Tuning a minibinder against the ATP synthase delta subunit

The target is the delta subunit of mitochondrial ATP synthase, the enzyme that makes most of a cell's ATP, from an unclassified Pseudogymnoascus fungus. The binding site is mainly a surface of beta strands, bordered by loops.

The target sequence is: MNSFRLARAALRVRAPAMKAPVQRRGYAEAVSDKIKLSLNLPHQKVYTSHDVVQVNIAAESGEMGLLAHHVPSIEQLKPGLIEVIEESAGSKQFFLSGGFAVMNPNSVLSINAVEGYPLEDFSVEAVRSQLAESQKVASGNGSAHEIAEANIEIEVLESLQAALK

The starting binder, 90 residues long, is: SEYRKKYYINMLKNIFEDFFQIYDIEDFDDDELKKLYKEIKKESKKNPIIFLKIFYRFLKILYEKNDEPETKKFLKLLLKLFEKFIKEFQ

Computed backbone of the complex, before any changes:
Amino acid sequence: MNSFRLARAALRVRAPAMKAPVQRRGYAEAVSDKIKLSLNLPHQKVYTSHDVVQVNIAAESGEMGLLAHHVPSIEQLKPGLIEVIEESAGSKQFFLSGGFAVMNPNSVLSINAVEGYPLEDFSVEAVRSQLAESQKVASGNGSAHEIAEANIEIEVLESLQAALK
Amino acid sequence: SEYRKKYYINMLKNIFEDFFQIYDIEDFDDDELKKLYKEIKKESKKNPIIFLKIFYRFLKILYEKNDEPETKKFLKLLLKLFEKFIKEFQ
């Protein structure tokens, strides 16, 4: 089925095999110790197949750190921080309002956020102002749709406010 | 709900792109999978619903033909994710 990819991975270490190299070779750590991260926002590709050491996420299942050779998995993200740790550049934090993290075989990580920005781009004052506005809409005379939308915004903004403390 | 559908479609297109960074279609020894791959590449730019259904079919065939337990487990997770989102479009 994919046995020829296994042989290619052992020789070249360029493309993961679907089948065996993830689990059975015993040498995967020595071959690669990096995650290939793609971090996508609706309007921007923040990272595209970028080498990172670790990605910390806030998943529905709990907070977790993803390292190279993490078992393949899919996690739904809560509103909260992710942290991208690079070997030379250190770490960079992003606040994501939600999304999905897909850890593919062979340390390929895809994160697709509903919305997000670097944490440093937010101001505490702007967050407070936006939160007050959303609370006003949620308690106002708008349609059920507008109120529901405002309540979702409040959840995200409260999470962001906590992250900035 | 229209914003949610847009998000899901874009997310699944990104997953498709990342999946085929990992796997070279020439490495699959299956004529139906190669045929579906070509259709996925055509349809990903034209009709999102058709793209989703063809990619779901591709993953299902791959799941059925793959014998490795950990790979089958991952493919099952992907199929469940697709099933959730395809229901949103029905």

The target's strands offer hydrophobic side chains, including I74, F100 and V102, alongside polar ones such as N40, K45, S110 and N112. The binder meets them mostly with its first and fourth helices. Every structure and outcome here comes from a prediction model, and none from an experiment. Each variant is built on the best design so far, called the parent, and compared with it. Mutations are always in the binder.

We begin with Y7F, D18E, Y23L and D27A together, which are predicted to weaken binding. In the parent, Y7 lies against the target's N112, A113 and V114 and hydrogen bonds to the N112 backbone, while D18 hydrogen bonds to the target's S110. Of the two loop residues, Y23 only grazes the target and D27 has no lasting contact. The variant yields no reliable pose, and no single mutation can be blamed.

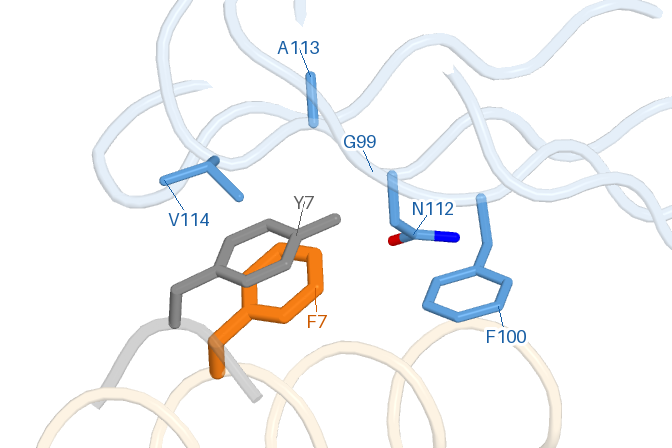
Y7F near the target's F100, N112, A113 and V114, with the old side chain in gray, the new one in orange and target residues in blue. Throughout, dashed lines are the polar contacts of just the one model drawn; the description keeps to bonds found in a majority of the models.

E70D, in helix 4, leaves the modelled interaction about as strong as before. The glutamate just brushes the target's V71, and the shorter aspartate keeps the charge but loses that touch as the pose shifts. The contact seems to be worth little, and the parent stays.

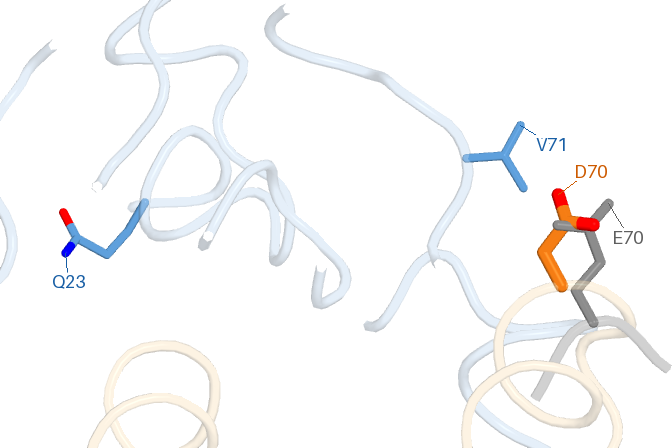
E70D with the target's Q23 and V71.

With M11Q, the modelled interaction gets much weaker. M11, in helix 1, rests on the target's F100 and N112, whereas the glutamine variant cannot be placed with confidence. The two side chains are similar in length, so the likely problem is polarity: an amide needs hydrogen bond partners that a phenyl ring does not readily supply.

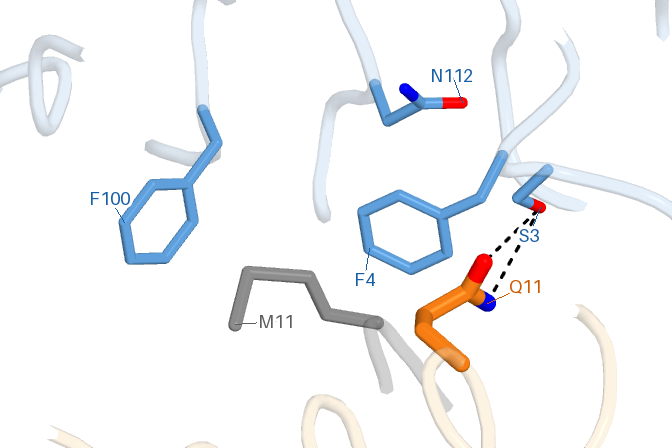
M11Q with the target's F100, N112, S3 and F4.

N66Y makes no real difference to predicted binding. Neither side chain at this loop position holds on to the target. The pose moves and the binder's Y3 finds a hydrogen bond to the target's E115, but with no net benefit the mutation is dropped.

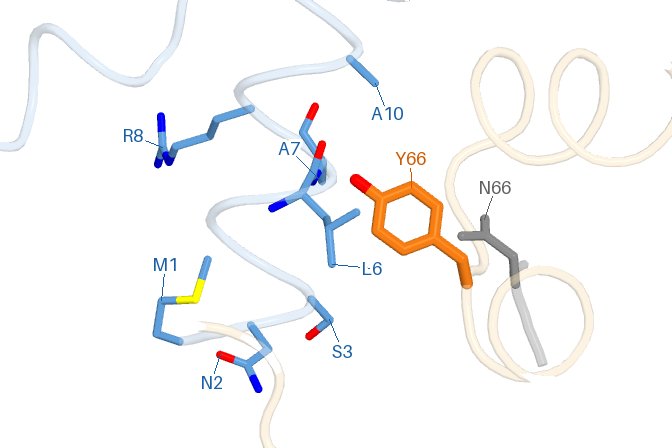
N66Y with residues from the start of the target chain, including M1, L6 and R8.

L12F is predicted to strengthen binding, and becomes the new parent. Position 12 is in helix 1, but neither leucine nor phenylalanine makes steady contact with the target. In the adjusted pose, the binder's D18 meets the target's V108, while its F85 leaves the target's F100. That trade does not clearly explain the gain. The larger ring may act indirectly, by changing how the binder's helices sit together.

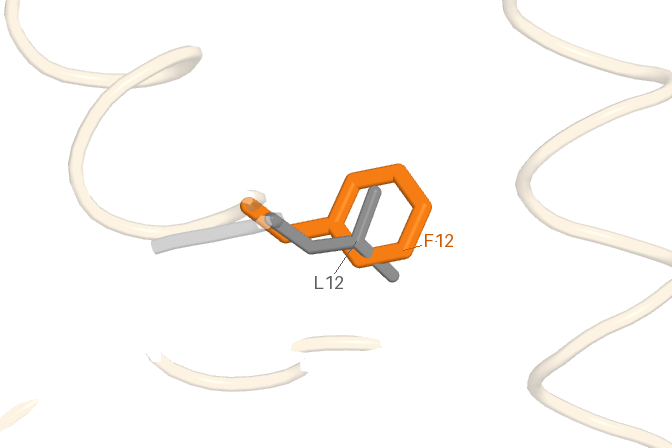
L12F, with no target residue near enough to be shown.

L78E weakens the modelled interaction sharply. L78, in helix 4, sits against the target's I74, and with glutamate there the model finds no convincing pose. Burying a carboxylate beside an isoleucine would mean stripping away its water with nothing to offset the charge, which probably accounts for the loss.

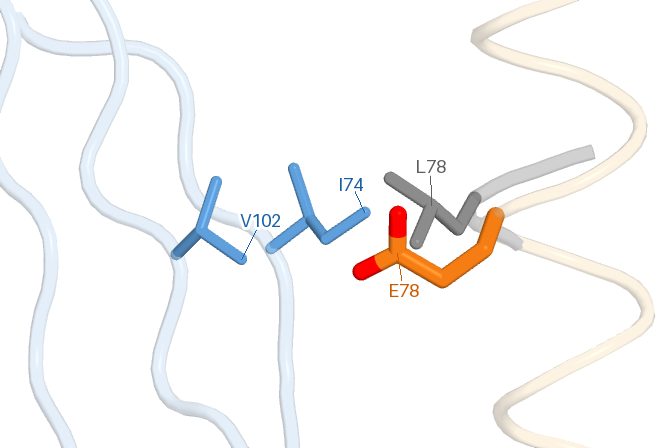
L78E laid onto the parent's pose, with the target's I74 and V102.

Next come Y7F, I22V, D29E and K73N, and the modelled interaction gets stronger. F7 keeps the tyrosine's contacts with the target's F100, N112, A113 and V114, giving up only the backbone hydrogen bond. In the loop after helix 1, the smaller V22 still reaches the target's P105, N106 and V108, but no longer N104. Positions 29 and 73 have no stable contact before or after. All four mutations are carried forward, though none can be credited alone. Y7F also appeared in the first variant, so its presence evidently does not settle the outcome.

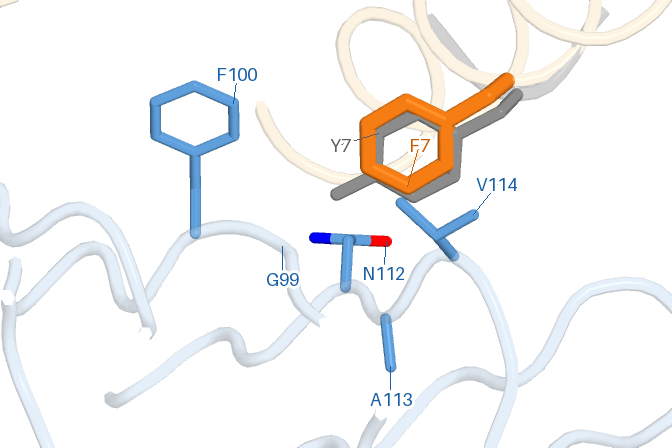
Y7F, with the old binder laid onto the new pose, beside the target's F100, N112, A113 and V114.

For L81I, the prediction is much weaker binding. L81, in helix 4, leans on the target's F100, and isoleucine touches both F100 and I74, while the binder's V22 slips off the target's N106. These contacts do not explain so large a drop. Isoleucine branches closer to the backbone and is less comfortable in a helix, so shape may matter here as well as hydrophobicity.

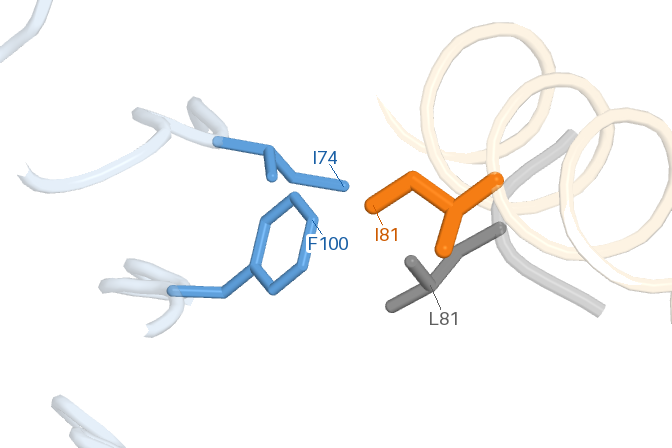
L81I with the target's I74 and F100.

E70D, tried on the current parent, again leaves predicted binding essentially unchanged. This time the glutamate is in full contact with the target's V71 and P72, and aspartate only skims P72. Even this closer packing appears dispensable. E70 stays.

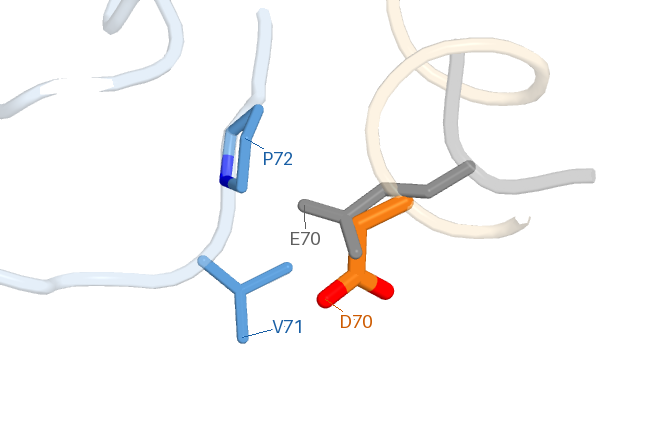
E70D with the target's V71 and P72.

The modelled interaction also holds level with D30E. The pose shifts, but neither acid at this loop position engages the target, so the extra methylene has little to act on. The parent is kept.

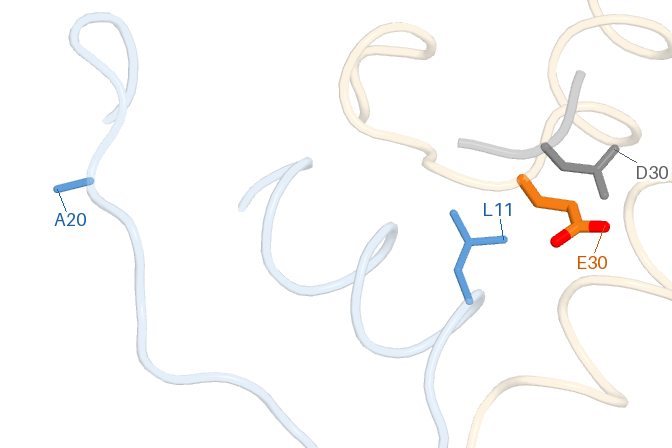
D30E with the target's L11 and A20.

D18S strengthens the modelled interaction and is carried forward. The helix 1 aspartate lies on the target's V108 and hydrogen bonds to S110, whereas serine only lightly touches S38, V108 and S110. Its neighbors change too: the binder's F19 settles onto the target's V102 and N104, and E17 forms a salt bridge with the target's K45. In exchange, the binder's I15 leaves V102, Y3 leaves V114 and Q21 loses its hydrogen bond to S49. A small, neutral side chain plausibly lets the helix reseat, and avoids holding a charge against a valine.

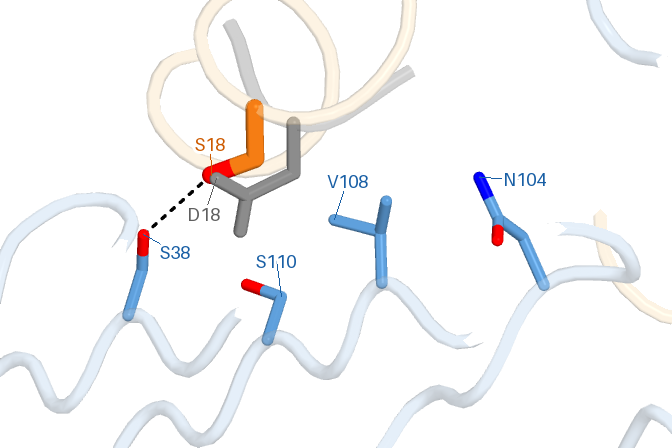
D18S with the target's S38, N104, V108 and S110.

L62I, in helix 3, is predicted to weaken binding. Leucine has only a glancing contact with the target's P16, while isoleucine rests on the target's L11. The previous rearrangement is largely undone: the binder's Y3, I15 and Q21 recover their old partners, and F19 comes off the target's V102, N104 and V108. Losing that aromatic packing may outweigh the contacts regained.

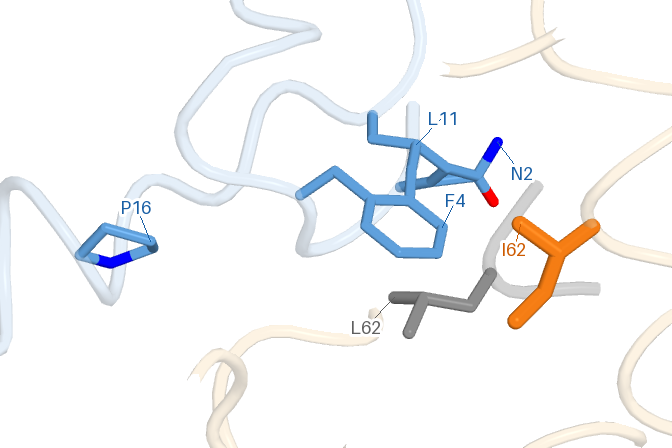
L62I with the target's N2, F4, L11 and P16.

With L77Q, the modelled interaction gets weaker. L77, in helix 4, covers the target's S73 and I74. Glutamine stays on I74 and even hydrogen bonds to its backbone, but loses S73, and the binder's F19 again leaves the target's V102, N104 and V108. The new bond apparently cannot make up for a polar group on this hydrophobic patch and the accompanying shift.

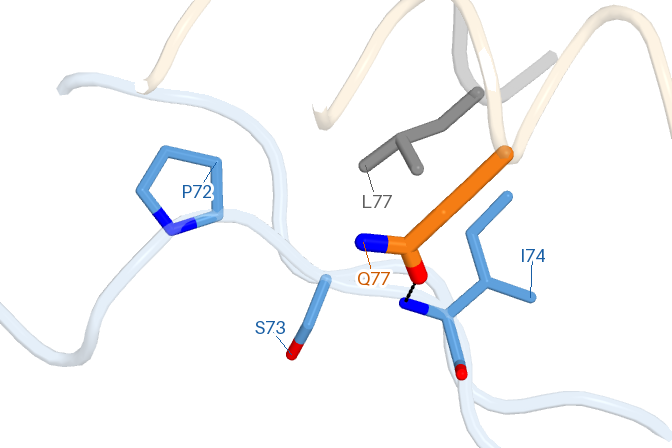
L77Q with the target's P72, S73 and I74.

Combining F28L, L33E, L62I and E68S gives far weaker predicted binding. The binder's loop residue F28 lies on the target's P16, a contact that leucine does not keep, and position 62 also loses its faint touch there. Positions 33 and 68 have no persistent target contact either way, though a charge at 33 could disturb helix 2. F19 loses the target's V102, V108 and S110. L62I was unfavorable alone, but the further loss cannot be assigned.

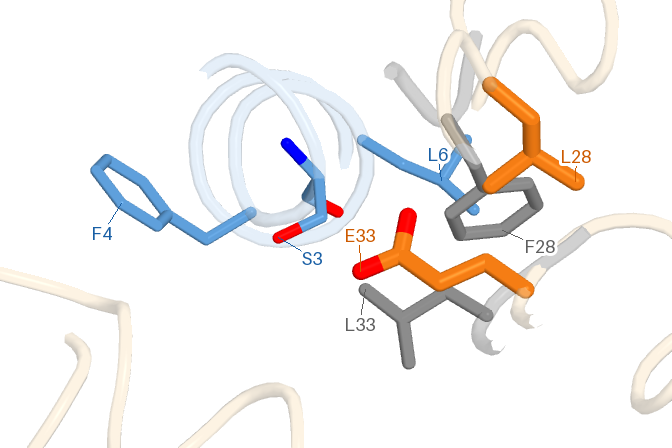
F28L and L33E, with the old binder laid onto the new pose, near the target's S3, F4 and L6.

E70K makes the modelled interaction weaker. In this parent, E70 sits against the target's P72 and P105, while lysine finds no steady partner. The binder's F20 and Y23 also let go of the target's M18, including Y23's hydrogen bond to its backbone. Since aspartate was tolerated twice with reduced contact, the charge reversal or the wider shift is a likelier cause than lost packing at position 70.

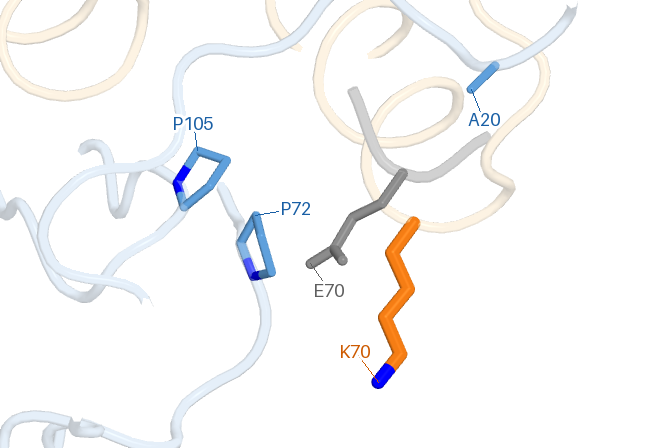
E70K with the target's A20, P72 and P105.

F7M, E17D, L62N and T71I together are predicted to weaken binding greatly. Methionine at 7 keeps the target's F100 and V114 but misses N112 and A113. The shorter D17 no longer pairs with the target's K45, which also loses its hydrogen bond from the binder's N14. N62 moves from the target's P16 to M18, and position 71 touches M18 as either threonine or isoleucine. F19 slides off the target's V102 and V108. Any of these changes could contribute.

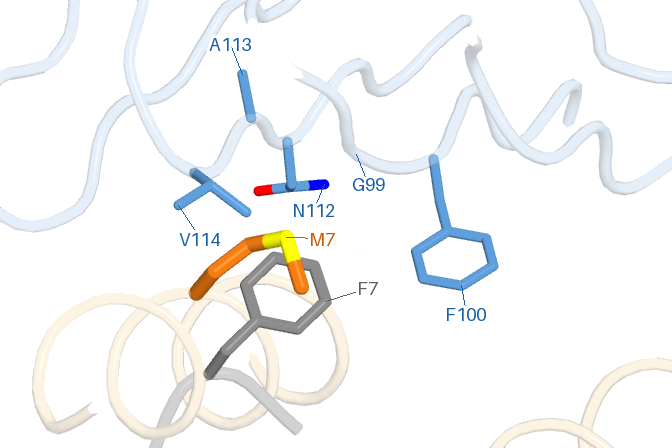
F7M with the target's F100, N112, A113 and V114.

Under D27Y, predicted binding weakens. This loop aspartate grazes the target's A15 and P16, and tyrosine makes equally light contact with A10 and M18. The bulky ring gains little, and may be what nudges the binder into a pose where F19 again loses the target's V102, N104 and V108.

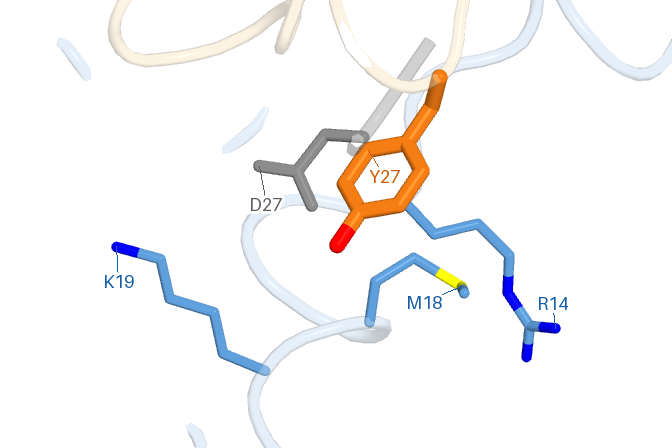
D27Y with the target's R14, M18 and K19.

The best design is therefore the D18S variant, which carries Y7F, L12F, D18S, I22V, D29E and K73N. It has a confidently modelled interface and is predicted to bind much more strongly than the starting binder.

Its sequence is: SEYRKKFYINMFKNIFESFFQVYDIEDFEDDELKKLYKEIKKESKKNPIIFLKIFYRFLKILYEKNDEPETKNFLKLLLKLFEKFIKEFQ

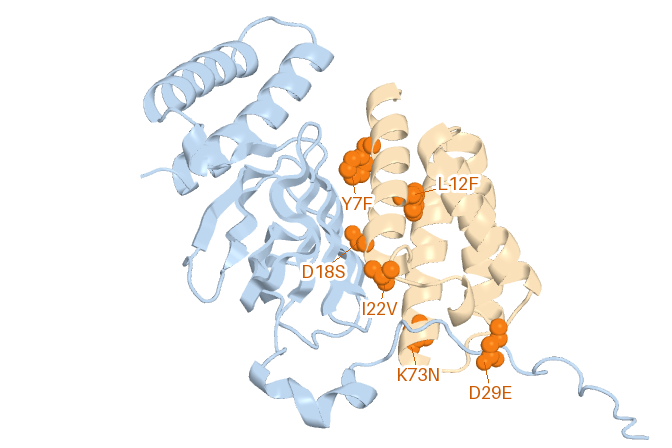
The final complex, with the target in pale blue, the binder in pale orange and the side chains that differ from the start as orange spheres.

For this target, the predictions favor hydrophobic cover over F100, I74 and V102. The binder's F7 and M11 lie on F100, its L77 and L81 on I74, and its F19 and F74 on V102, although F19 and F74 are never mutated themselves. Polar replacements at 11, 77 and 78 all weaken the modelled interaction, and position 81 prefers leucine to isoleucine. An aromatic ring at 7 appears to suit the site even without a hydroxyl.

Around that core, the predictions favor phenylalanine at binder position 12 and a small, neutral serine at 18, with N14 and E17 reaching the target's K45. The binder's F20, Y23 and F28 hold the target's loop at P16 and M18. Avoid lysine at 70, isoleucine at 62 and tyrosine at 27, and be wary of any mutation that pulls F19 off the target's strands, since that shift recurs in variants predicted to bind more weakly.